Editing a minibinder against a DUF2383 domain-containing protein

The target is a DUF2383 domain-containing protein from Flavobacteriaceae.

Target sequence: MRNTEQINKQLNRLLSVNFKAEKAFLDVIDNVESTVIKNFLRVSGYERKQFIKALDLAIRQKGGTPTYPDSIVPTPNKKSSKLRHIIAKNNKLKILTEIGKMQVTDIEKYQKVLNNVEFPEQLESALKKQKDTIVNSLYGIEVHKDLFARRLAIS

Starting binder sequence: MSEFNELLLEAAKEVKKLTKKSGGSSALIFLLEEAKDADDDISDEAKELLKEVVKESGLPEFIDFFGLDDLFDFFDN

Predicted starting complex, target first:
Amino acid sequence: MRNTEQINKQLNRLLSVNFKAEKAFLDVIDNVESTVIKNFLRVSGYERKQFIKALDLAIRQKGGTPTYPDSIVPTPNKKSSKLRHIIAKNNKLKILTEIGKMQVTDIEKYQKVLNNVEFPEQLESALKKQKDTIVNSLYGIEVHKDLFARRLAIS
Amino acid sequence: MSEFNELLLEAAKEVKKLTKKSGGSSALIFLLEEAKDADDDISDEAKELLKEVVKESGLPEFIDFFGLDDLFDFFDN
């Protein structure tokens, strides 16, 4: 018998990861001056919402109960608070760097989950695809930082 | 300018590969905004590759949903 309880525990960890990230991105959009960063936060937040929906369904299909952070007792979202603080300083490079750090942390959490538990093939493929989407977003952030630096050097 | 266009072209190639693997669209937003801001300064090669990546991504389905019409119109022509 597969360890369904262990699988659901790990899926709930990833649900929490994405819930906190989506909330952090959407909580700060109105305070960001850069249109490019606003658009990234909108699209990335939507992608995180889709991951949450998929994880919620997978947990339910395996007889588990999805667990959302702050569903009963409010707990501060550290990602949202830190990101908001950096945005208040209005430095585009620092904002991009902090968002990038959040992506790296989330990618590492996905990798640990994938290394620690053997998922059914279809579920494992879905989780790898979610991780790869976050990897792609991190690449975009890093390229944008490089392009921004090169544009300033030209002008 | 050639360094900017070289980086943009290489990034477009990598995002195309990653998007085929993941299906994600958020990285493409950064490249499209950079190309739009560069306007006449981007190479034709980089612009055509970005148009190809947009068509192969899921981004067109989300453009109206997220109010990205100006960005999409820039590349749709």

Every structure and every effect on binding described here comes from computation, not from an experiment.

Does L8K+F66G hold the target more firmly than its parent, the starting design? Binder Leu8 only grazes target Leu147, while binder Phe66 lies against target Arg42 and Tyr46. No, the predicted hold is less firm, so the parent stays. Lys8 settles against Leu147, but Gly66 makes no lasting contact. Losing the aromatic ring is a plausible cause, though the two edits are not separated.

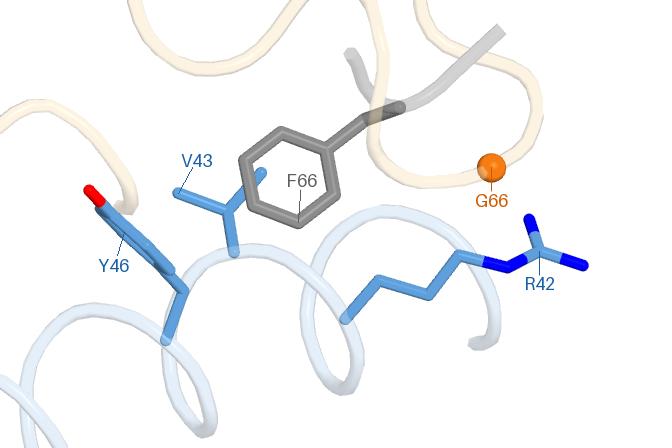
F66G beside target Arg42, Val43 and Tyr46, with the old side chain in gray, the new one in orange and target residues in blue. Only one of the repeated predictions is pictured each time, with dashes for its possible hydrogen bonds; only those that persist from model to model count as bonds in the text.

Would one anticipate weaker predicted binding from A38E+D76F, where binder Ala38 just brushes target Arg151 and binder Asp76 has no steady partner on the target? No, comparable binding is predicted, and the parent is kept. Glu38 forms a salt bridge with Arg151, while Phe76 stays out of contact. An exposed ion pair may gain little over leaving both charges in water.

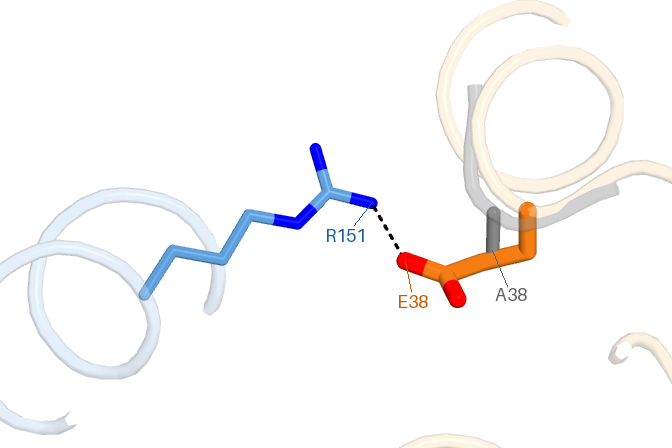
A38E with target Arg151.

What does L18H+L31I do to affinity? Binder Leu18 rests on target Asn136 and Tyr139, and binder Leu31 on target Val143. The pair reduces predicted affinity and is dropped. Ile31 still meets Val143. His18 gains a backbone hydrogen bond with Asn136 but leaves Tyr139, and binder Thr19 loses its own bond to Asn136. Leucine may cover the tyrosine better than polar histidine does.

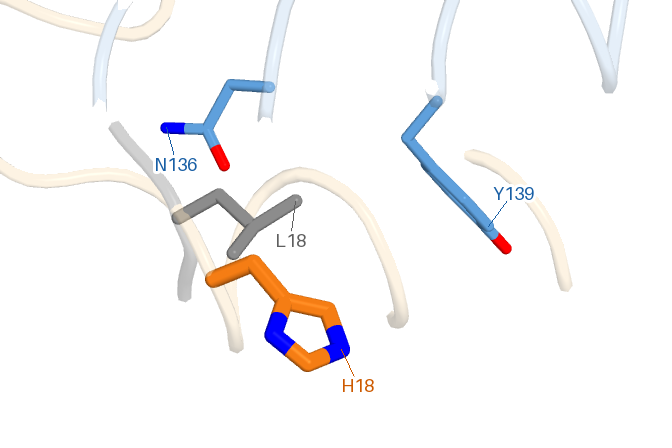
L18H with target Asn136 and Tyr139.

Binder Phe4, early in the first helix, leans on target Leu147 and Arg151. Does F4R leave the target more firmly bound? Yes, more firmly in the model, and this mutant becomes the parent. Arg4 gives up that packing and sits near the like charge of Arg151, so the contacts do not explain the gain.

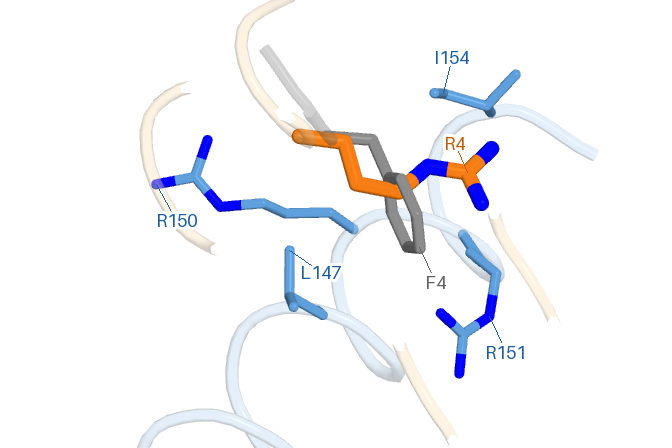
F4R with target Leu147, Arg150, Arg151 and Ile154.

Should A11K+S25A be expected to bind less well than the parent? Binder Ala11 touches target Tyr139 and Val143, and the binder's loop residue Ser25 has a backbone hydrogen bond with target Glu47. Yes, far weaker binding is expected, and neither edit is kept. Ala25 preserves that bond, while Lys11 retains only Val143, and binder Lys21 loses its salt bridge to target Asp132. A long, charged side chain may suit this nonpolar spot poorly.

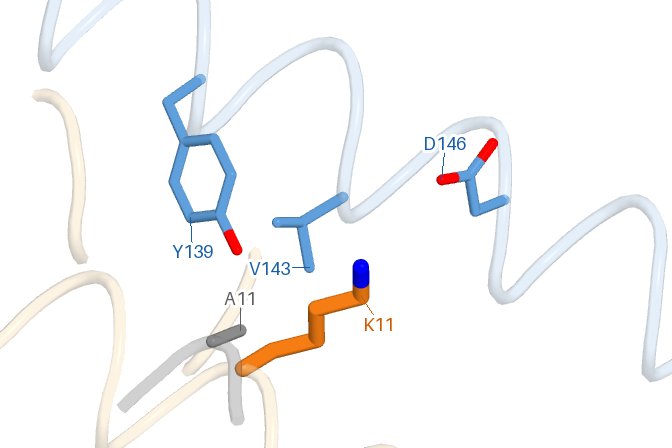
A11K with target Tyr139, Val143 and Asp146.

How does F62I+F75L affect affinity, given that binder Phe62 meets target Tyr46 and binder Phe75 has no stable target contact? It raises predicted affinity, and both edits pass into the new parent. Ile62, in the fourth helix, touches target Val43 as well as Tyr46, while Leu75 remains off the interface. The compact, branched isoleucine may fit better here, although a contribution from F75L cannot be excluded.

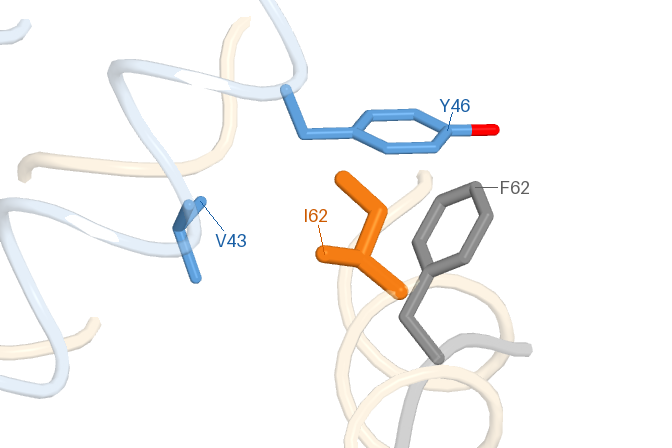
F62I with target Val43 and Tyr46.

Is the target held more firmly with L18R, which replaces the binder leucine lying across target Asn136 and Tyr139? No, it is predicted to be held far less firmly, and the parent stands. Arg18 touches the same residues, so no lost partner accounts for the drop. One inference is that placing a charge on this patch is costly.

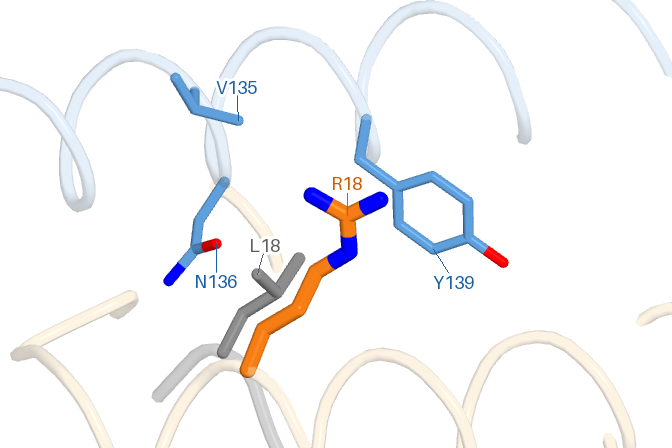
L18R with target Val135, Asn136 and Tyr139.

Would L7D+L18R be expected to bind less well? Binder Leu7 sits against target Leu147 and Arg150, and binder Leu18 against target Asn136 and Tyr139. Yes, weaker binding is predicted, so both leucines stay. Asp7 keeps Leu147 and forms a salt bridge with Arg150, but binder Glu3 loses its bridge to that arginine, suggesting a mere exchange of partners. Arg18 meets Tyr139 and makes a backbone hydrogen bond with Asn136, yet its charge probably remains a burden.

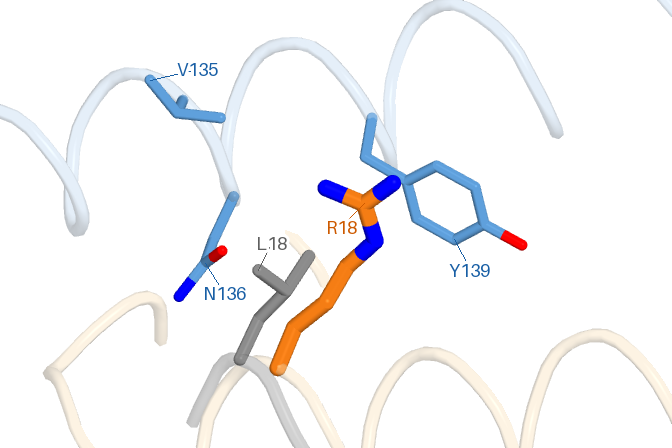
L18R, from the L7D+L18R mutant, with target Val135, Asn136 and Tyr139.

What happens to affinity with A11K+L18R, when binder Ala11 touches target Val143 and binder Leu18 covers target Asn136 and Tyr139? Computed affinity falls, and the parent is unchanged. Lys11 keeps Val143 and Arg18 keeps Tyr139, with a backbone hydrogen bond to Asn136. The loss is milder than with L18R alone, perhaps because, as in the previous mutant, binder Gly23 and Ser26 gain hydrogen bonds to target Asn136 and Ser137, respectively.

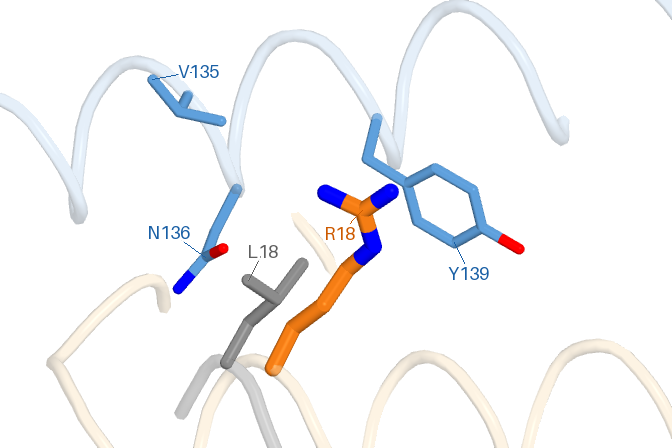
L18R, from the A11K+L18R mutant, with target Val135, Asn136 and Tyr139.

Does A11K alone, replacing the binder alanine next to target Val143, give a firmer hold? No, the modelled hold is less firm, and alanine stays. Lys11 still reaches Val143, but binder Leu8 comes away from target Leu147. Every mutant carrying this lysine fares worse, which suggests that a small nonpolar residue lets the first helix seat better.

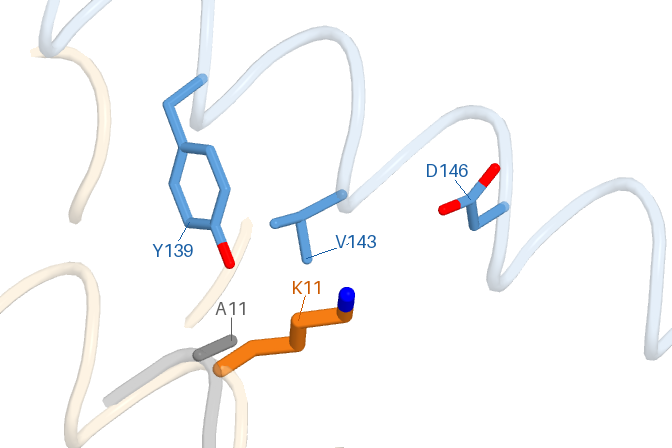
A11K as a single edit, with target Tyr139, Val143 and Asp146.

Binder Ile29 nestles against target Asn39, Phe40 and Val43, and binder Ile62 against target Val43 and Tyr46. Would I29F+I62F be expected to bind less well? Yes, much weaker binding is expected, and the mutant is set aside. Phe62 keeps the same partners, but Phe29 misses Phe40, and binder Ser26 loses its contact with target Ser44 and its backbone bond with target Glu47. The bulkier rings may shift the start of the binder's second helix.

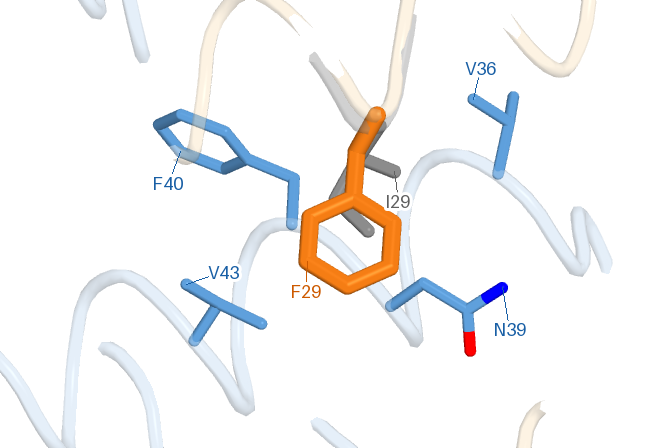
I29F with target Val36, Asn39, Phe40 and Val43.

What does G24K+A27N do to affinity? Both binder residues engage target Asn136, Gly24 by a backbone hydrogen bond and Ala27 by packing. Predicted affinity is reduced, so the parent remains. Lys24 loses that bond and only skims target Thr133. Asn27 turns to target Phe40, Val43, Ser44 and Glu47, while binder Ser25 loses its backbone bond with Glu47. The new contacts apparently fail to repay a disturbed loop, which may rely on glycine's flexibility.

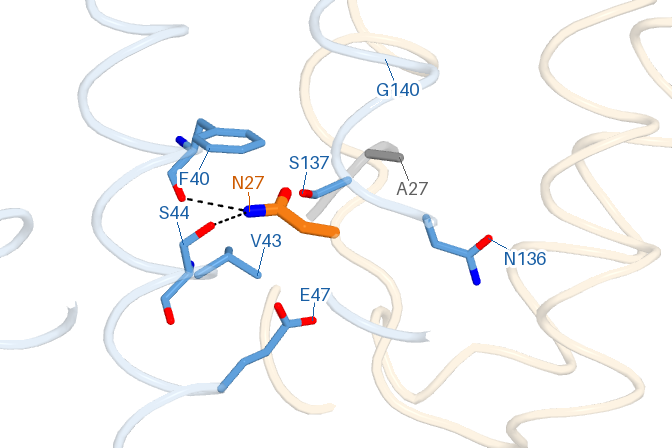
A27N with nearby target residues, including Phe40, Val43, Ser44, Glu47 and Asn136.

Should weaker binding be expected from L59V+F66V, where binder Leu59 touches target Val43 and binder Phe66 touches target Arg42 and Tyr46? Yes, far weaker binding is predicted, and both edits are discarded. Val59 no longer reaches the target, and Val66 meets Arg42 and Val43 but not Tyr46. Valine is probably too short to bridge the gap from the fourth helix, at either position or both.

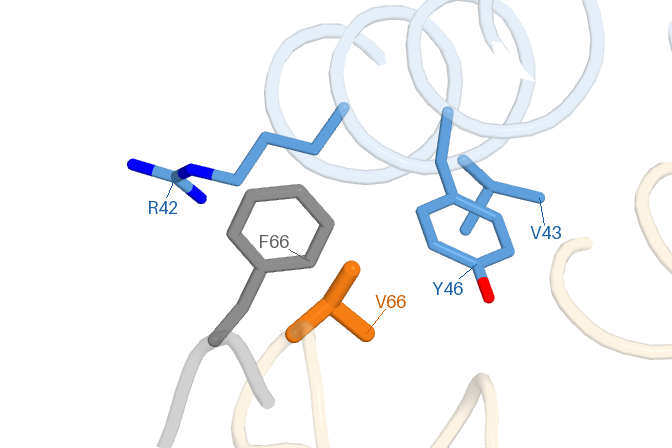
F66V with target Arg42, Val43 and Tyr46.

Binder Thr19 hydrogen-bonds to target Asn136, and binder Ala27 rests on the same residue. How does affinity respond to T19R+A27L? It drops sharply in the prediction, and the parent is retained. Arg19 finds no steady target partner. Leu27 spreads over target Asn136, Tyr139 and Gly140, while binder Val15 loses Tyr139 and binder Ile29 loses target Phe40. The leucine may wedge the surfaces apart, though T19R could share the blame.

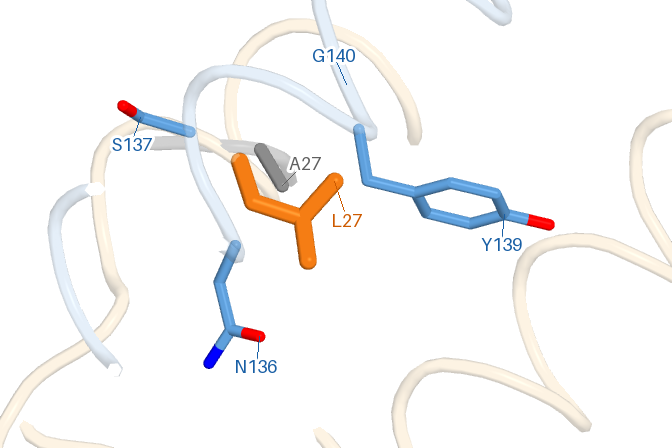
A27L with target Asn136, Ser137, Tyr139 and Gly140.

Does R4K+I62Y leave the target more firmly bound? Binder Arg4 lies near target Arg151, and binder Ile62 on target Val43 and Tyr46. No, binding is computed to be far less firm, so neither edit goes forward. Lys4 stays near the same positive charge and Tyr62 keeps the same partners, leaving the contacts with no clear explanation. Still, every comparison at position 62 favors the design with isoleucine over the one with a ring, always alongside another edit.

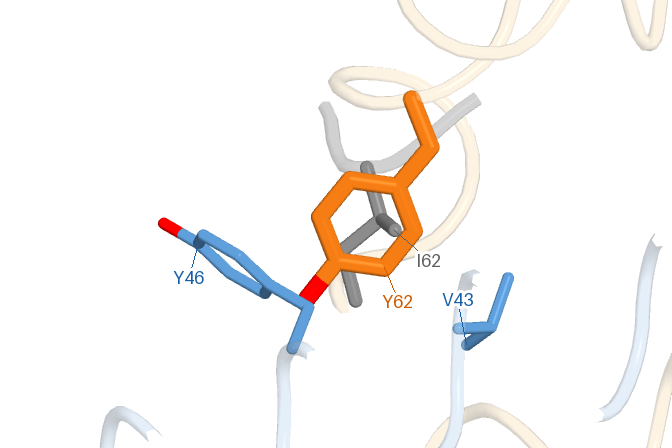
I62Y with target Val43 and Tyr46.

Would E14K, which reverses the charge of a binder residue lying on target Tyr139, be expected to weaken binding? No, comparable binding is expected, and the parent keeps Glu14. Lys14 also lies on Tyr139. The contact probably uses the hydrocarbon stem that both side chains share, with the charged tip mattering little.

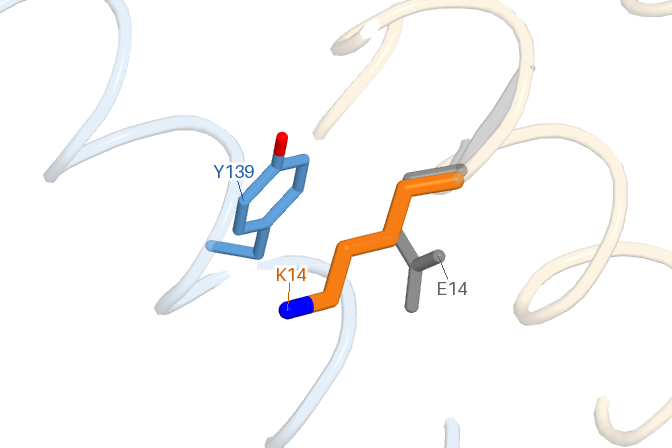
E14K with target Tyr139.

What is the effect on affinity of E3W, at the binder glutamate that forms a salt bridge with target Arg150? It lowers predicted affinity, and Glu3 stays. Trp3 lies against target Leu147, Arg150 and Ile154, while binder Leu8 loses Leu147. Broader packing at this end of the helix seems not to make up for the charge pair.

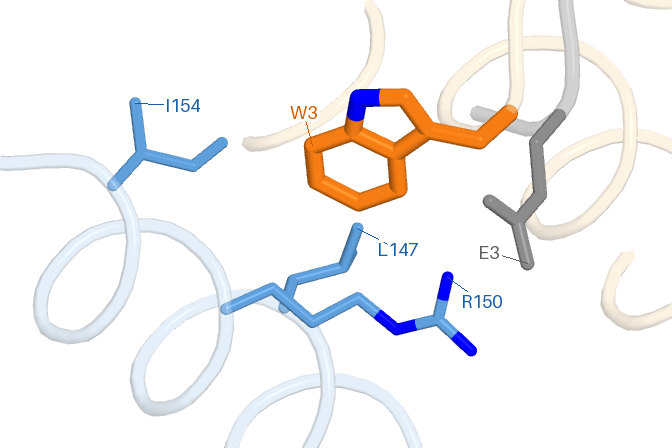
E3W with target Leu147, Arg150 and Ile154.

Is the hold any firmer with I29Y+D37E? Binder Ile29 touches target Asn39, Phe40 and Val43, and binder Asp37 makes a salt bridge with target Arg151. Yes, it is predicted to be firmer, and this mutant becomes the parent. Tyr29 lies on target Val36, Asn39 and Phe40 and hydrogen-bonds to Asn39, while Glu37 scarcely reaches Arg151. The hydroxyl, which phenylalanine lacks, may help seat the ring on this partly polar patch, but neither edit is tested alone.

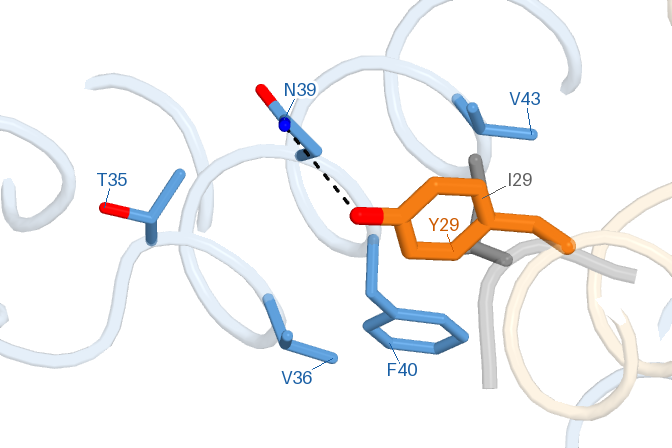
I29Y with target Thr35, Val36, Asn39, Phe40 and Val43.

Would weaker binding be expected from V15M, at the binder valine that abuts target Tyr139? Yes, weaker binding is predicted, and valine is kept. Met15 still touches Tyr139, but nearby contacts rearrange: binder Gly23 gains backbone hydrogen bonds with target Thr133 and Asn136, while binder Lys21, Ser22 and Gly24 lose contacts. The longer side chain may nudge the helix end and loop out of place.

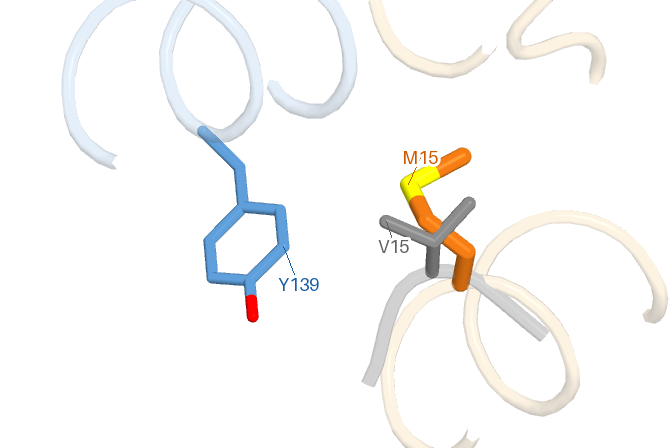
V15M with target Tyr139.

Which design comes out best overall? It is the one carrying F4R+I29Y+D37E+F62I+F75L. It is predicted to bind far better than the starting design, and its interface is modelled with confidence.

Final binder sequence: MSERNELLLEAAKEVKKLTKKSGGSSALYFLLEEAKEADDDISDEAKELLKEVVKESGLPEIIDFFGLDDLFDFLDN

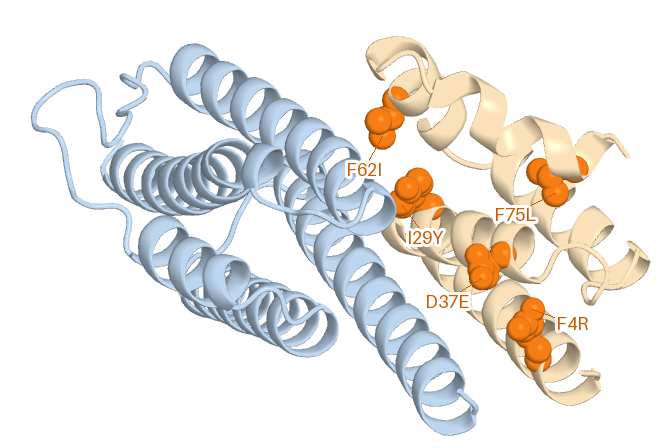
The whole final complex, with the target in pale blue, the binder in pale orange and the side chains that differ from the start as orange spheres.

So what does this target want from a binder? The predictions favor nonpolar packing edged with hydrogen bonds. In the binder's second helix, Tyr29 supplies both around target Val36, Asn39 and Phe40. Binder Phe30 reaches from target Phe40 across to Gly140, Ile141 and His144, binder Ser26 bonds to target Glu47, and binder Glu34 engages target His144 and Arg151, though no edit tests these three binder positions.

Along the binder's first helix, the predictions favor small Ala11 and aliphatic Val15 and Leu18 facing target Val143, Tyr139 and Asn136, with acidic Glu3 opposite target Arg150. Arginine is preferred to phenylalanine at binder position 4, for unclear reasons, and position 14 accepts either charge. In the fourth helix, they favor Leu59, branched Ile62 and aromatic Phe66 over the target patch of Arg42, Val43 and Tyr46.

The predictions argue against long, positively charged residues at binder positions 11 and 18, methionine at 15 and tryptophan at 3. With less certainty, since the edits come in pairs, they also disfavor larger residues at 24 and 27, phenylalanine at 29, rings at 62 and shorter side chains at 59 and 66. An added contact or salt bridge does not by itself ensure better predicted binding.